# Reviewing a minibinder against a Legionellaceae isomerase

A glutamine stands out at this site on 5-carboxymethyl-2-hydroxymuconate Delta-isomerase from Legionellaceae: it sits on a helix and forms a hydrogen bond with the backbone of the starting binder. Around it, the target's helices present leucine, isoleucine and valine side chains among lysines and acidic residues. The binder, 88 residues long, meets this mixed surface with four strands and a loop.

Target sequence: MPQISLRISKNIDIVQLDFNELFAAIHDVLREAPNVDVSTCQSGVIHEDFSYIGLGEDKRTKVYLELYWVETEQRVAIKKQLALQLMKILEDYIVPEVEQQKLICIPRVRIANFGVLDQDYYISQRTPAVS

Starting binder sequence: GAKILDVVIYDEPNGELLVQILFERDGKKYEALAEVKKKTLKILAALAFPAYKPFKPLKLPGSEMQEIPVKNLTPEQRDLAERIVNSV

Every structure and outcome here comes from a structure prediction model, and none was measured. Each variant is made from the best design so far and compared with it.

## The binder's third and fourth strands

Glu35Tyr changes a residue on the binder's third strand that lies against the target's Lys80 and forms a salt bridge with it. Predicted binding is reduced, and Glu35 stays. The model cannot place this variant with confidence, so the tyrosine's contacts are unknown. One possibility is that a large, rigid ring fits poorly beside the target helix.

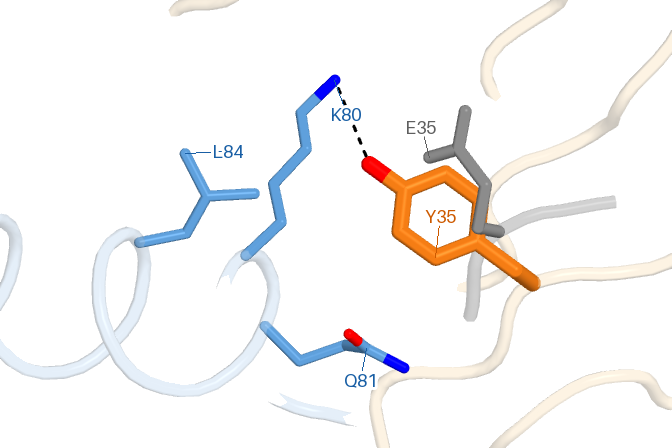
Glu35Tyr near the target's Lys80, Gln81 and Leu84, with the old side chain in gray, the new one in orange and target residues in blue. Throughout, dashed lines are the polar contacts of just the one model drawn; only those that persist from model to model count as bonds in the text.

On the fourth strand, Phe49Lys replaces a ring that rests on the target's Val29 and Gln85. Predicted affinity falls sharply, and the mutation is dropped. No reliable arrangement of the complex emerges. A likely cost is that lysine brings a charge to a spot where the valine favors nonpolar company, and a charged group is expensive to withdraw from water.

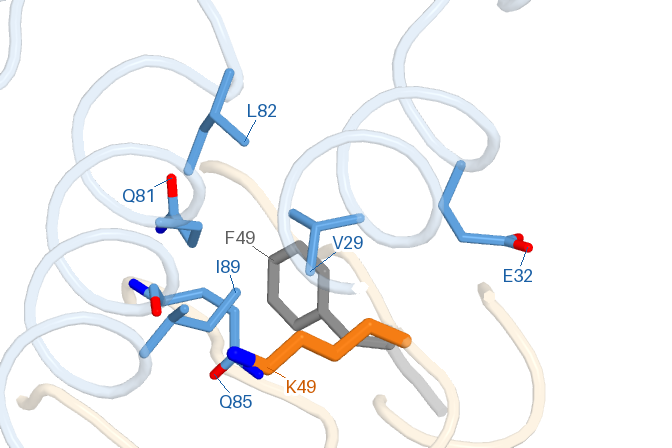
Phe49Lys, laid onto the earlier design's pose, with the target's Val29, Glu32, Gln85 and Ile89 among the residues drawn.

Leu47Asp alters the same strand, where the leucine touches the target's Glu32, Ile78 and Leu82. This variant is far less likely to bind, by the model, and is set aside. Its docking is uncertain, but the chemistry suggests a reason: aspartate would put a negative charge against hydrophobic side chains and close to a glutamate that repels it.

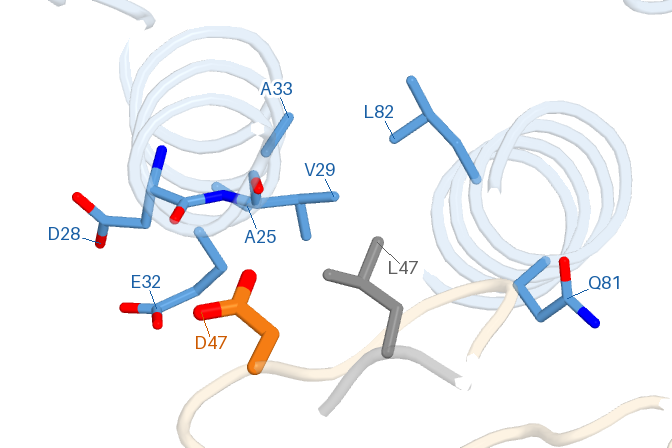
Leu47Asp, superimposed on the earlier design's pose, near target residues including Asp28, Val29, Glu32 and Leu82.

Leu47Ala trims that same leucine, the neighbor of the target's Glu32, Ile78 and Leu82, to a methyl group. Predicted binding is essentially unchanged, and Leu47 is retained. The alanine touches the target's Ile78 and Gln81, while the binder's Phe49 gains contact with Gln81 and its Pro50 with the target's Asp28. These additions may offset the lost surface. The position seems to tolerate a smaller side chain much more readily than a negative charge.

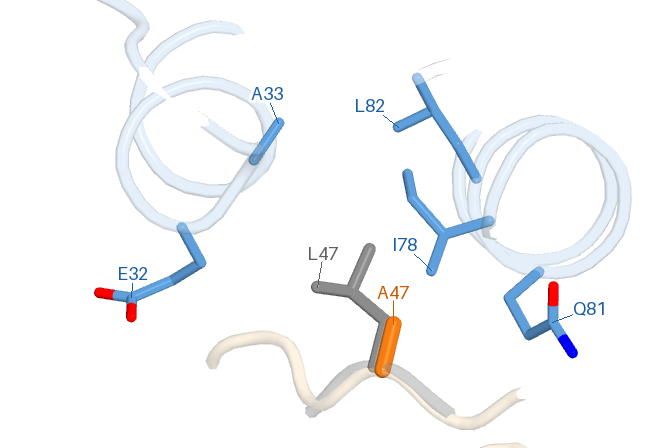
Leu47Ala with the target's Glu32, Ala33, Ile78, Gln81 and Leu82.

Back on the third strand, Ala34Leu enlarges a residue that only grazes the target's Gln81. The mutation is expected to hurt and is not kept. The model gives no trustworthy view of the leucine's contacts. Side chains alternate between the faces of a strand, and both flanking residues face the target, so the leucine may point into the binder and crowd its fold.

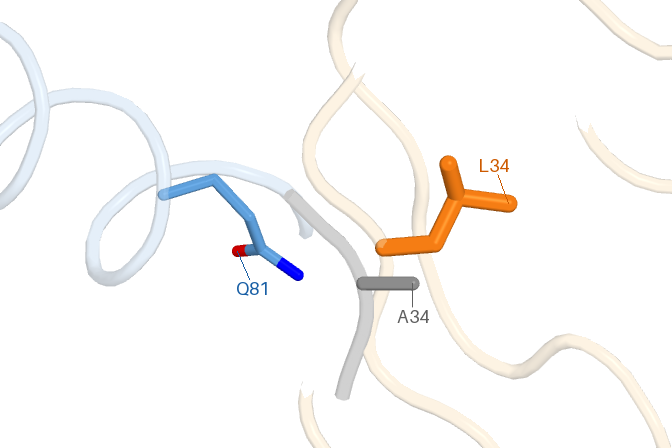
Ala34Leu and the target's Gln81.

## The fourth strand and the adjoining loop

The next variant combines Leu47Arg and Lys53Arg. The binder's Leu47 contacts the target's Glu32, Ile78 and Leu82, and its Lys53, in the loop, lies along the target's Asp92 and Tyr93. Together the mutations are predicted to diminish binding greatly, and neither is carried forward. The complex is too uncertain to inspect, and the blame cannot be divided. A bulky, charged arginine beside Ile78 and Leu82 is a plausible problem, but the loop substitution could also contribute.

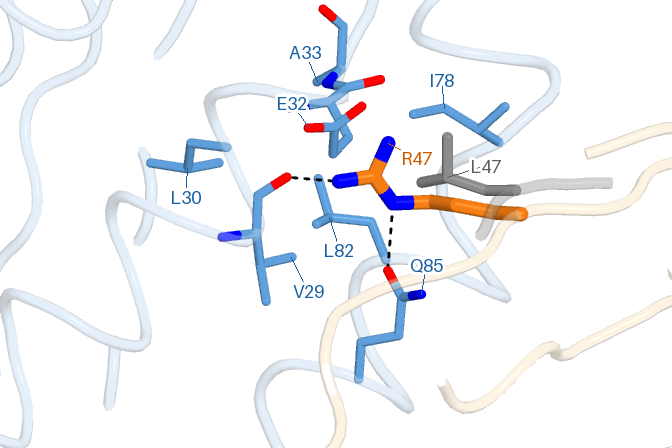
Leu47Arg among target residues including Val29, Glu32, Ile78, Leu82 and Gln85.

Further along the loop, Lys56His replaces a lysine that makes a salt bridge with the target's Asp92. Predicted affinity rises, and this variant becomes the best design so far. His56 forms a hydrogen bond with Asp92 and also leans against the target's Lys88. Histidine is mostly uncharged at neutral pH, which may let it keep a polar link to the aspartate while approaching a lysine that would repel another positive group.

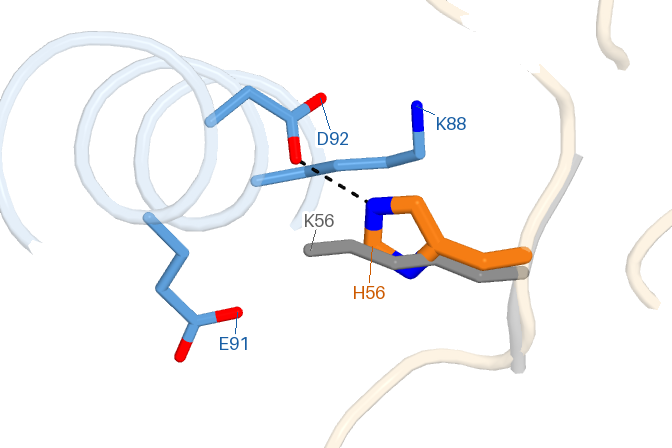
Lys56His with the target's Lys88, Glu91 and Asp92.

With His56 in place, Phe49Met exchanges the ring that meets the target's Val29 and Gln85 for a flexible, sulfur-containing chain. Predicted binding is greatly reduced, so the mutation is not adopted. The model settles on no dependable pose. Since methionine is also nonpolar, hydrophobic character alone appears insufficient in this version of the binder; the fit of the side chain to its surroundings probably matters too.

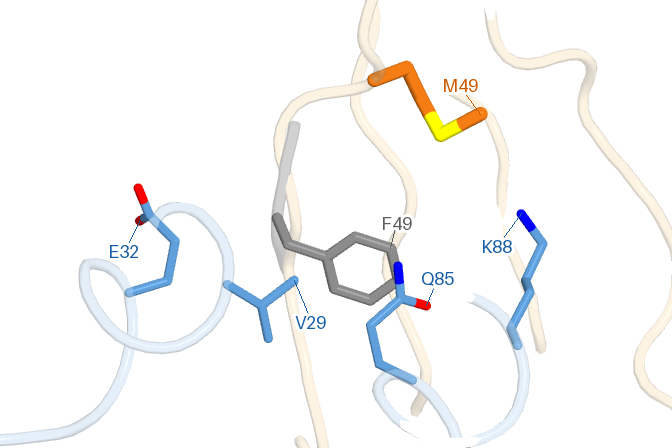
Phe49Met, overlaid on the earlier design's pose, with the target's Val29, Glu32, Gln85 and Lys88.

## Around the target's Lys80 and Leu84

Leu18Lys falls on the binder's second strand, where the leucine sits against the target's Leu84. By the model, the variant is much less likely to bind, and Leu18 remains. The lysine cannot be located with any assurance. It would replace a hydrophobic pairing and bring a positive charge near the target's Lys80, either of which could be unfavorable.

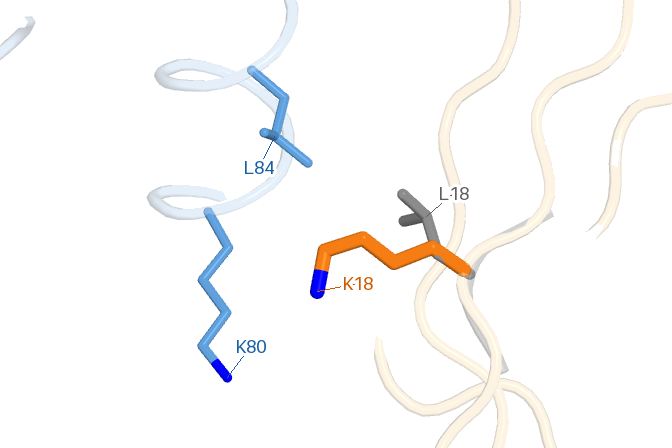
Leu18Lys beside the target's Lys80 and Leu84.

Glu35Tyr now returns in the design carrying His56, where the glutamate still touches the target's Lys80 and pairs with its charge. Predicted affinity falls steeply, and the mutation is again discarded. As before, the placement of the binder is unreliable. Finding the same direction in two backgrounds supports the inference that this position is poorly suited to a bulky aromatic ring.

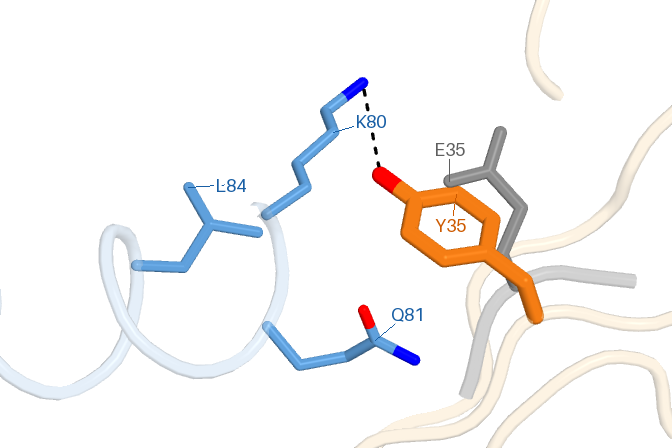
Glu35Tyr in the His56 design, with the target's Lys80, Gln81 and Leu84.

## The fourth strand, second strand and loop

Ala46Phe and Phe49Met arrive together on the fourth strand. The binder's Ala46 makes only glancing contact with the target's Ile78, while its Phe49 rests on the target's Val29 and Gln85. The pair is predicted to boost binding substantially, and both mutations join His56 in the best design so far.

Met49 keeps the contacts with Val29 and Gln85 and extends to the target's Ile89, whereas Phe46 still hardly reaches Ile78. Elsewhere, the backbone of the binder's Leu47 gains a hydrogen bond to Gln85, its Leu33 regains contact with that glutamine, and its Glu31 settles against the target's Lys88. The binder's Leu18 loses its close contact with the target's Leu84.

Phe49Met alone is strongly unfavorable in the model, so its effect evidently depends on position 46. A larger residue there may adjust how the strand sits, allowing methionine to fit. Ala46Phe is not tried alone, which leaves open how much the methionine adds.

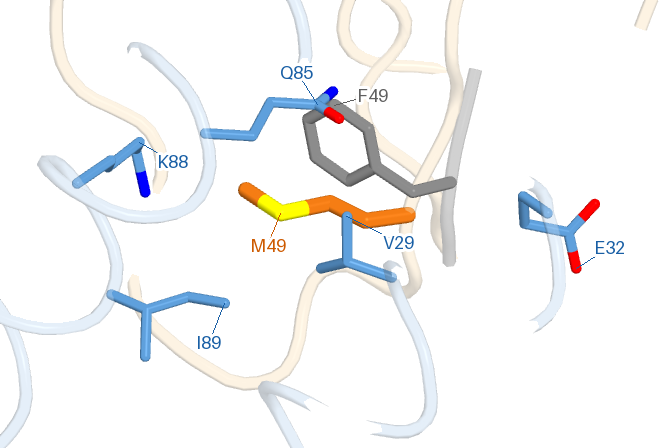
Phe49Met in the variant that also carries Ala46Phe, with the target's Val29, Glu32, Gln85, Lys88 and Ile89.

On the second strand, Leu18Ile changes a residue that now just brushes the target's Gln81 and Leu84. The mutation is expected to hurt considerably and is left out. Ile18 contacts the target's Lys80, the binder's Glu35 loses its salt bridge to that lysine, and the binder's Leu60 comes against Leu84. Branching next to the backbone may disturb the local arrangement, although these contact changes do not clearly explain so large an effect.

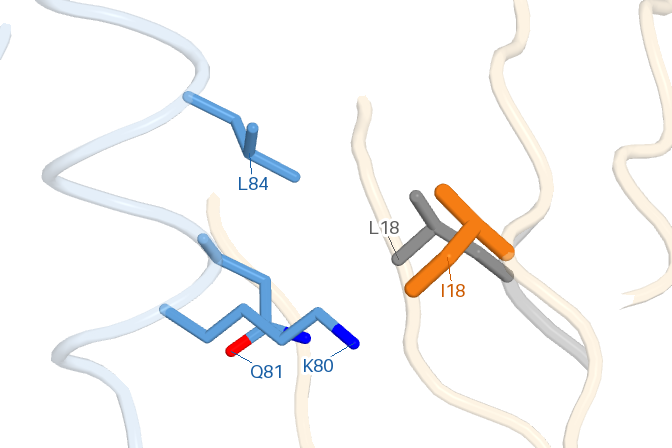
Leu18Ile with the target's Lys80, Gln81 and Leu84.

In the loop, Lys53Glu reverses the charge of the residue lying along the target's Asp92 and Tyr93. A large fall in predicted affinity follows, and Lys53 stays. The model offers no convincing complex. Repulsion is the simplest inference, since glutamate would face Asp92, with the target's Glu21 also in the vicinity. The shorter side chain may also cover the tyrosine less well.

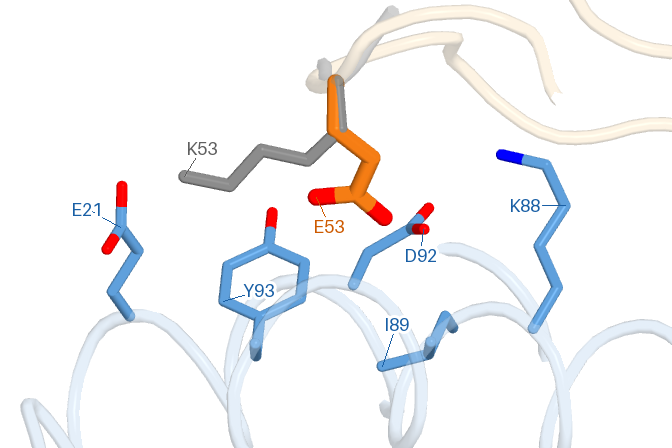
Lys53Glu, placed on the earlier design's pose, with the target's Glu21, Lys88, Ile89, Asp92 and Tyr93.

Phe46Val shrinks the fourth-strand residue that skims the target's Ile78. Predicted binding is about the same, and the best design so far keeps Phe46. Valine makes an equally marginal contact with Ile78. An aromatic ring therefore seems unnecessary here. Both residues are larger than alanine and more inclined to form strands, which fits a role in supporting the binder's own structure.

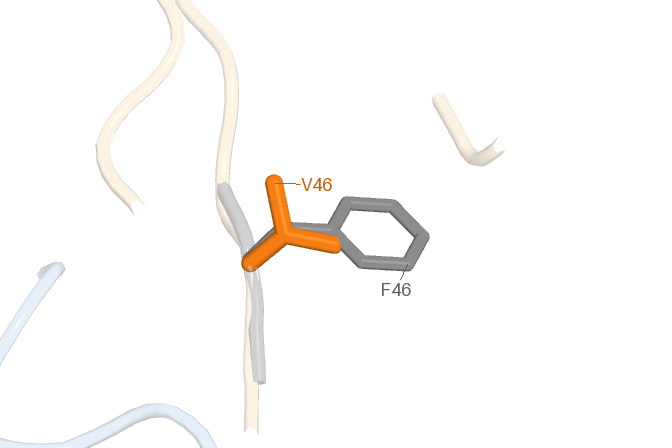
Phe46Val on the binder, with no target residue near enough to be drawn.

## The third strand and the target's Gln81

Leu33Gln puts an amide in place of a leucine nestled among the target's Gln81, Leu84 and Gln85. This is predicted to diminish binding severely, and the leucine is kept. The variant's position on the target is unresolved. Although the neighboring glutamines have polar tips, their methylene groups and Leu84 can offer a nonpolar surface, which leucine probably matches better than another glutamine does.

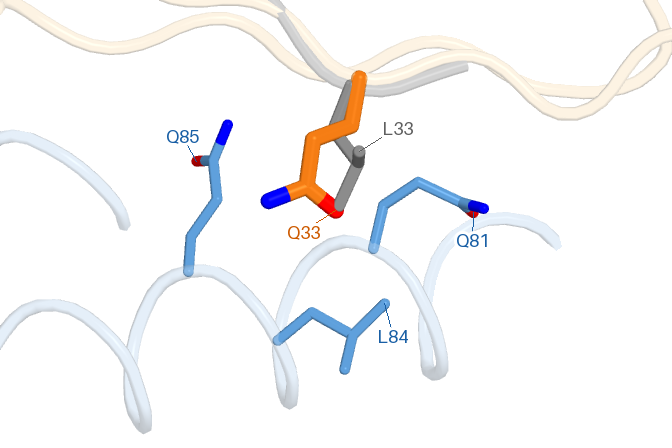
Leu33Gln facing the target's Gln81, Leu84 and Gln85.

Glu35Thr shortens and neutralizes the residue that forms a salt bridge with the target's Lys80. Predicted binding is improved, making this the best design so far. Thr35 gives up the salt bridge and forms a hydrogen bond with the target's Gln81. Threonine is compact and well suited to strands, so it may fit where tyrosine does not. The binder's Glu12 also pairs with Lys80, which may make the charge at position 35 dispensable.

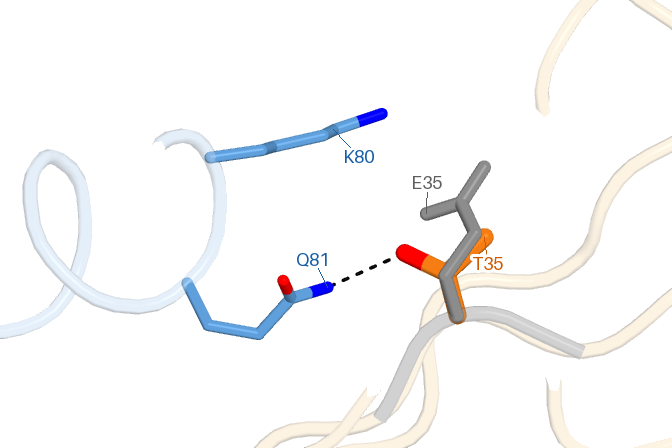
Glu35Thr with the target's Lys80 and Gln81.

Leu33Ile moves the branch point of the side chain that contacts the target's Gln81, Leu84 and Gln85. The model rates this variant far less likely to bind, so Leu33 is retained. Ile33 touches the same target residues, and the binder's Leu18 recovers its contact with Leu84, so the contacts do not account for the loss. Together with Leu33Gln, the result suggests that this position depends on leucine's shape as well as its nonpolar character.

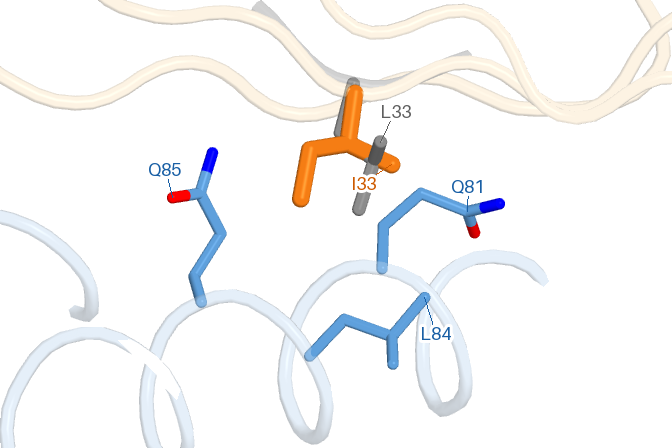
Leu33Ile with the target's Gln81, Leu84 and Gln85.

## The interface as a whole

The best design overall carries Glu35Thr, Ala46Phe, Phe49Met and Lys56His. Its predicted binding is greatly improved over the starting design, and the model is confident in its interface.

Final binder sequence: GAKILDVVIYDEPNGELLVQILFERDGKKYEALATVKKKTLKILAFLAMPAYKPFHPLKLPGSEMQEIPVKNLTPEQRDLAERIVNSV

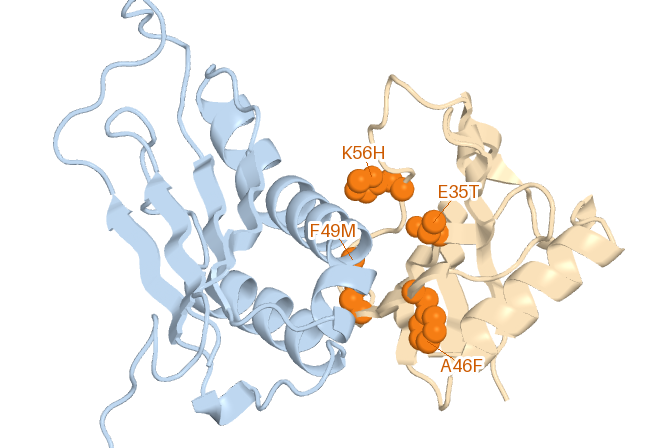
The whole final complex, with the target in pale blue, the binder in pale orange and the side chains that differ from the start as orange spheres.

The predictions favor a nonpolar center on the binder's strands. Leu33 meets the target's Gln81, Leu84 and Gln85, and neither glutamine nor isoleucine substitutes for it. Leu47 lies against the target's Glu32, Gln81, Leu82 and Gln85, with a backbone hydrogen bond to Gln85; alanine is tolerated there in the starting design. Met49 reaches the target's Val29, Gln85 and Ile89, but is favored only alongside phenylalanine or valine at binder position 46, so those positions are best considered together.

Around that center, the model prefers polar residues matched to their neighbors: a compact threonine at binder position 35 for the target's Gln81, a histidine at 56 for Lys88 and Asp92, and a lysine at 53 for Asp92 and Tyr93. The binder's Glu12 and Glu31 form salt bridges with the target's Lys80 and Lys88, respectively. Its Pro50 and Tyr52 meet the target's Asp28, and its Leu58 covers Leu84 and Lys88. No variant tests these five binder residues, so their importance is inferred from the structure alone.

The predictions argue against charge at binder positions 47 and 49, an acid at 53, tyrosine at 35 and leucine at 34. They also favor keeping leucine at 18, where lysine and isoleucine both fare poorly. At positions 18 and 33, even a side chain of the same size and polarity is expected to hurt when its branching differs.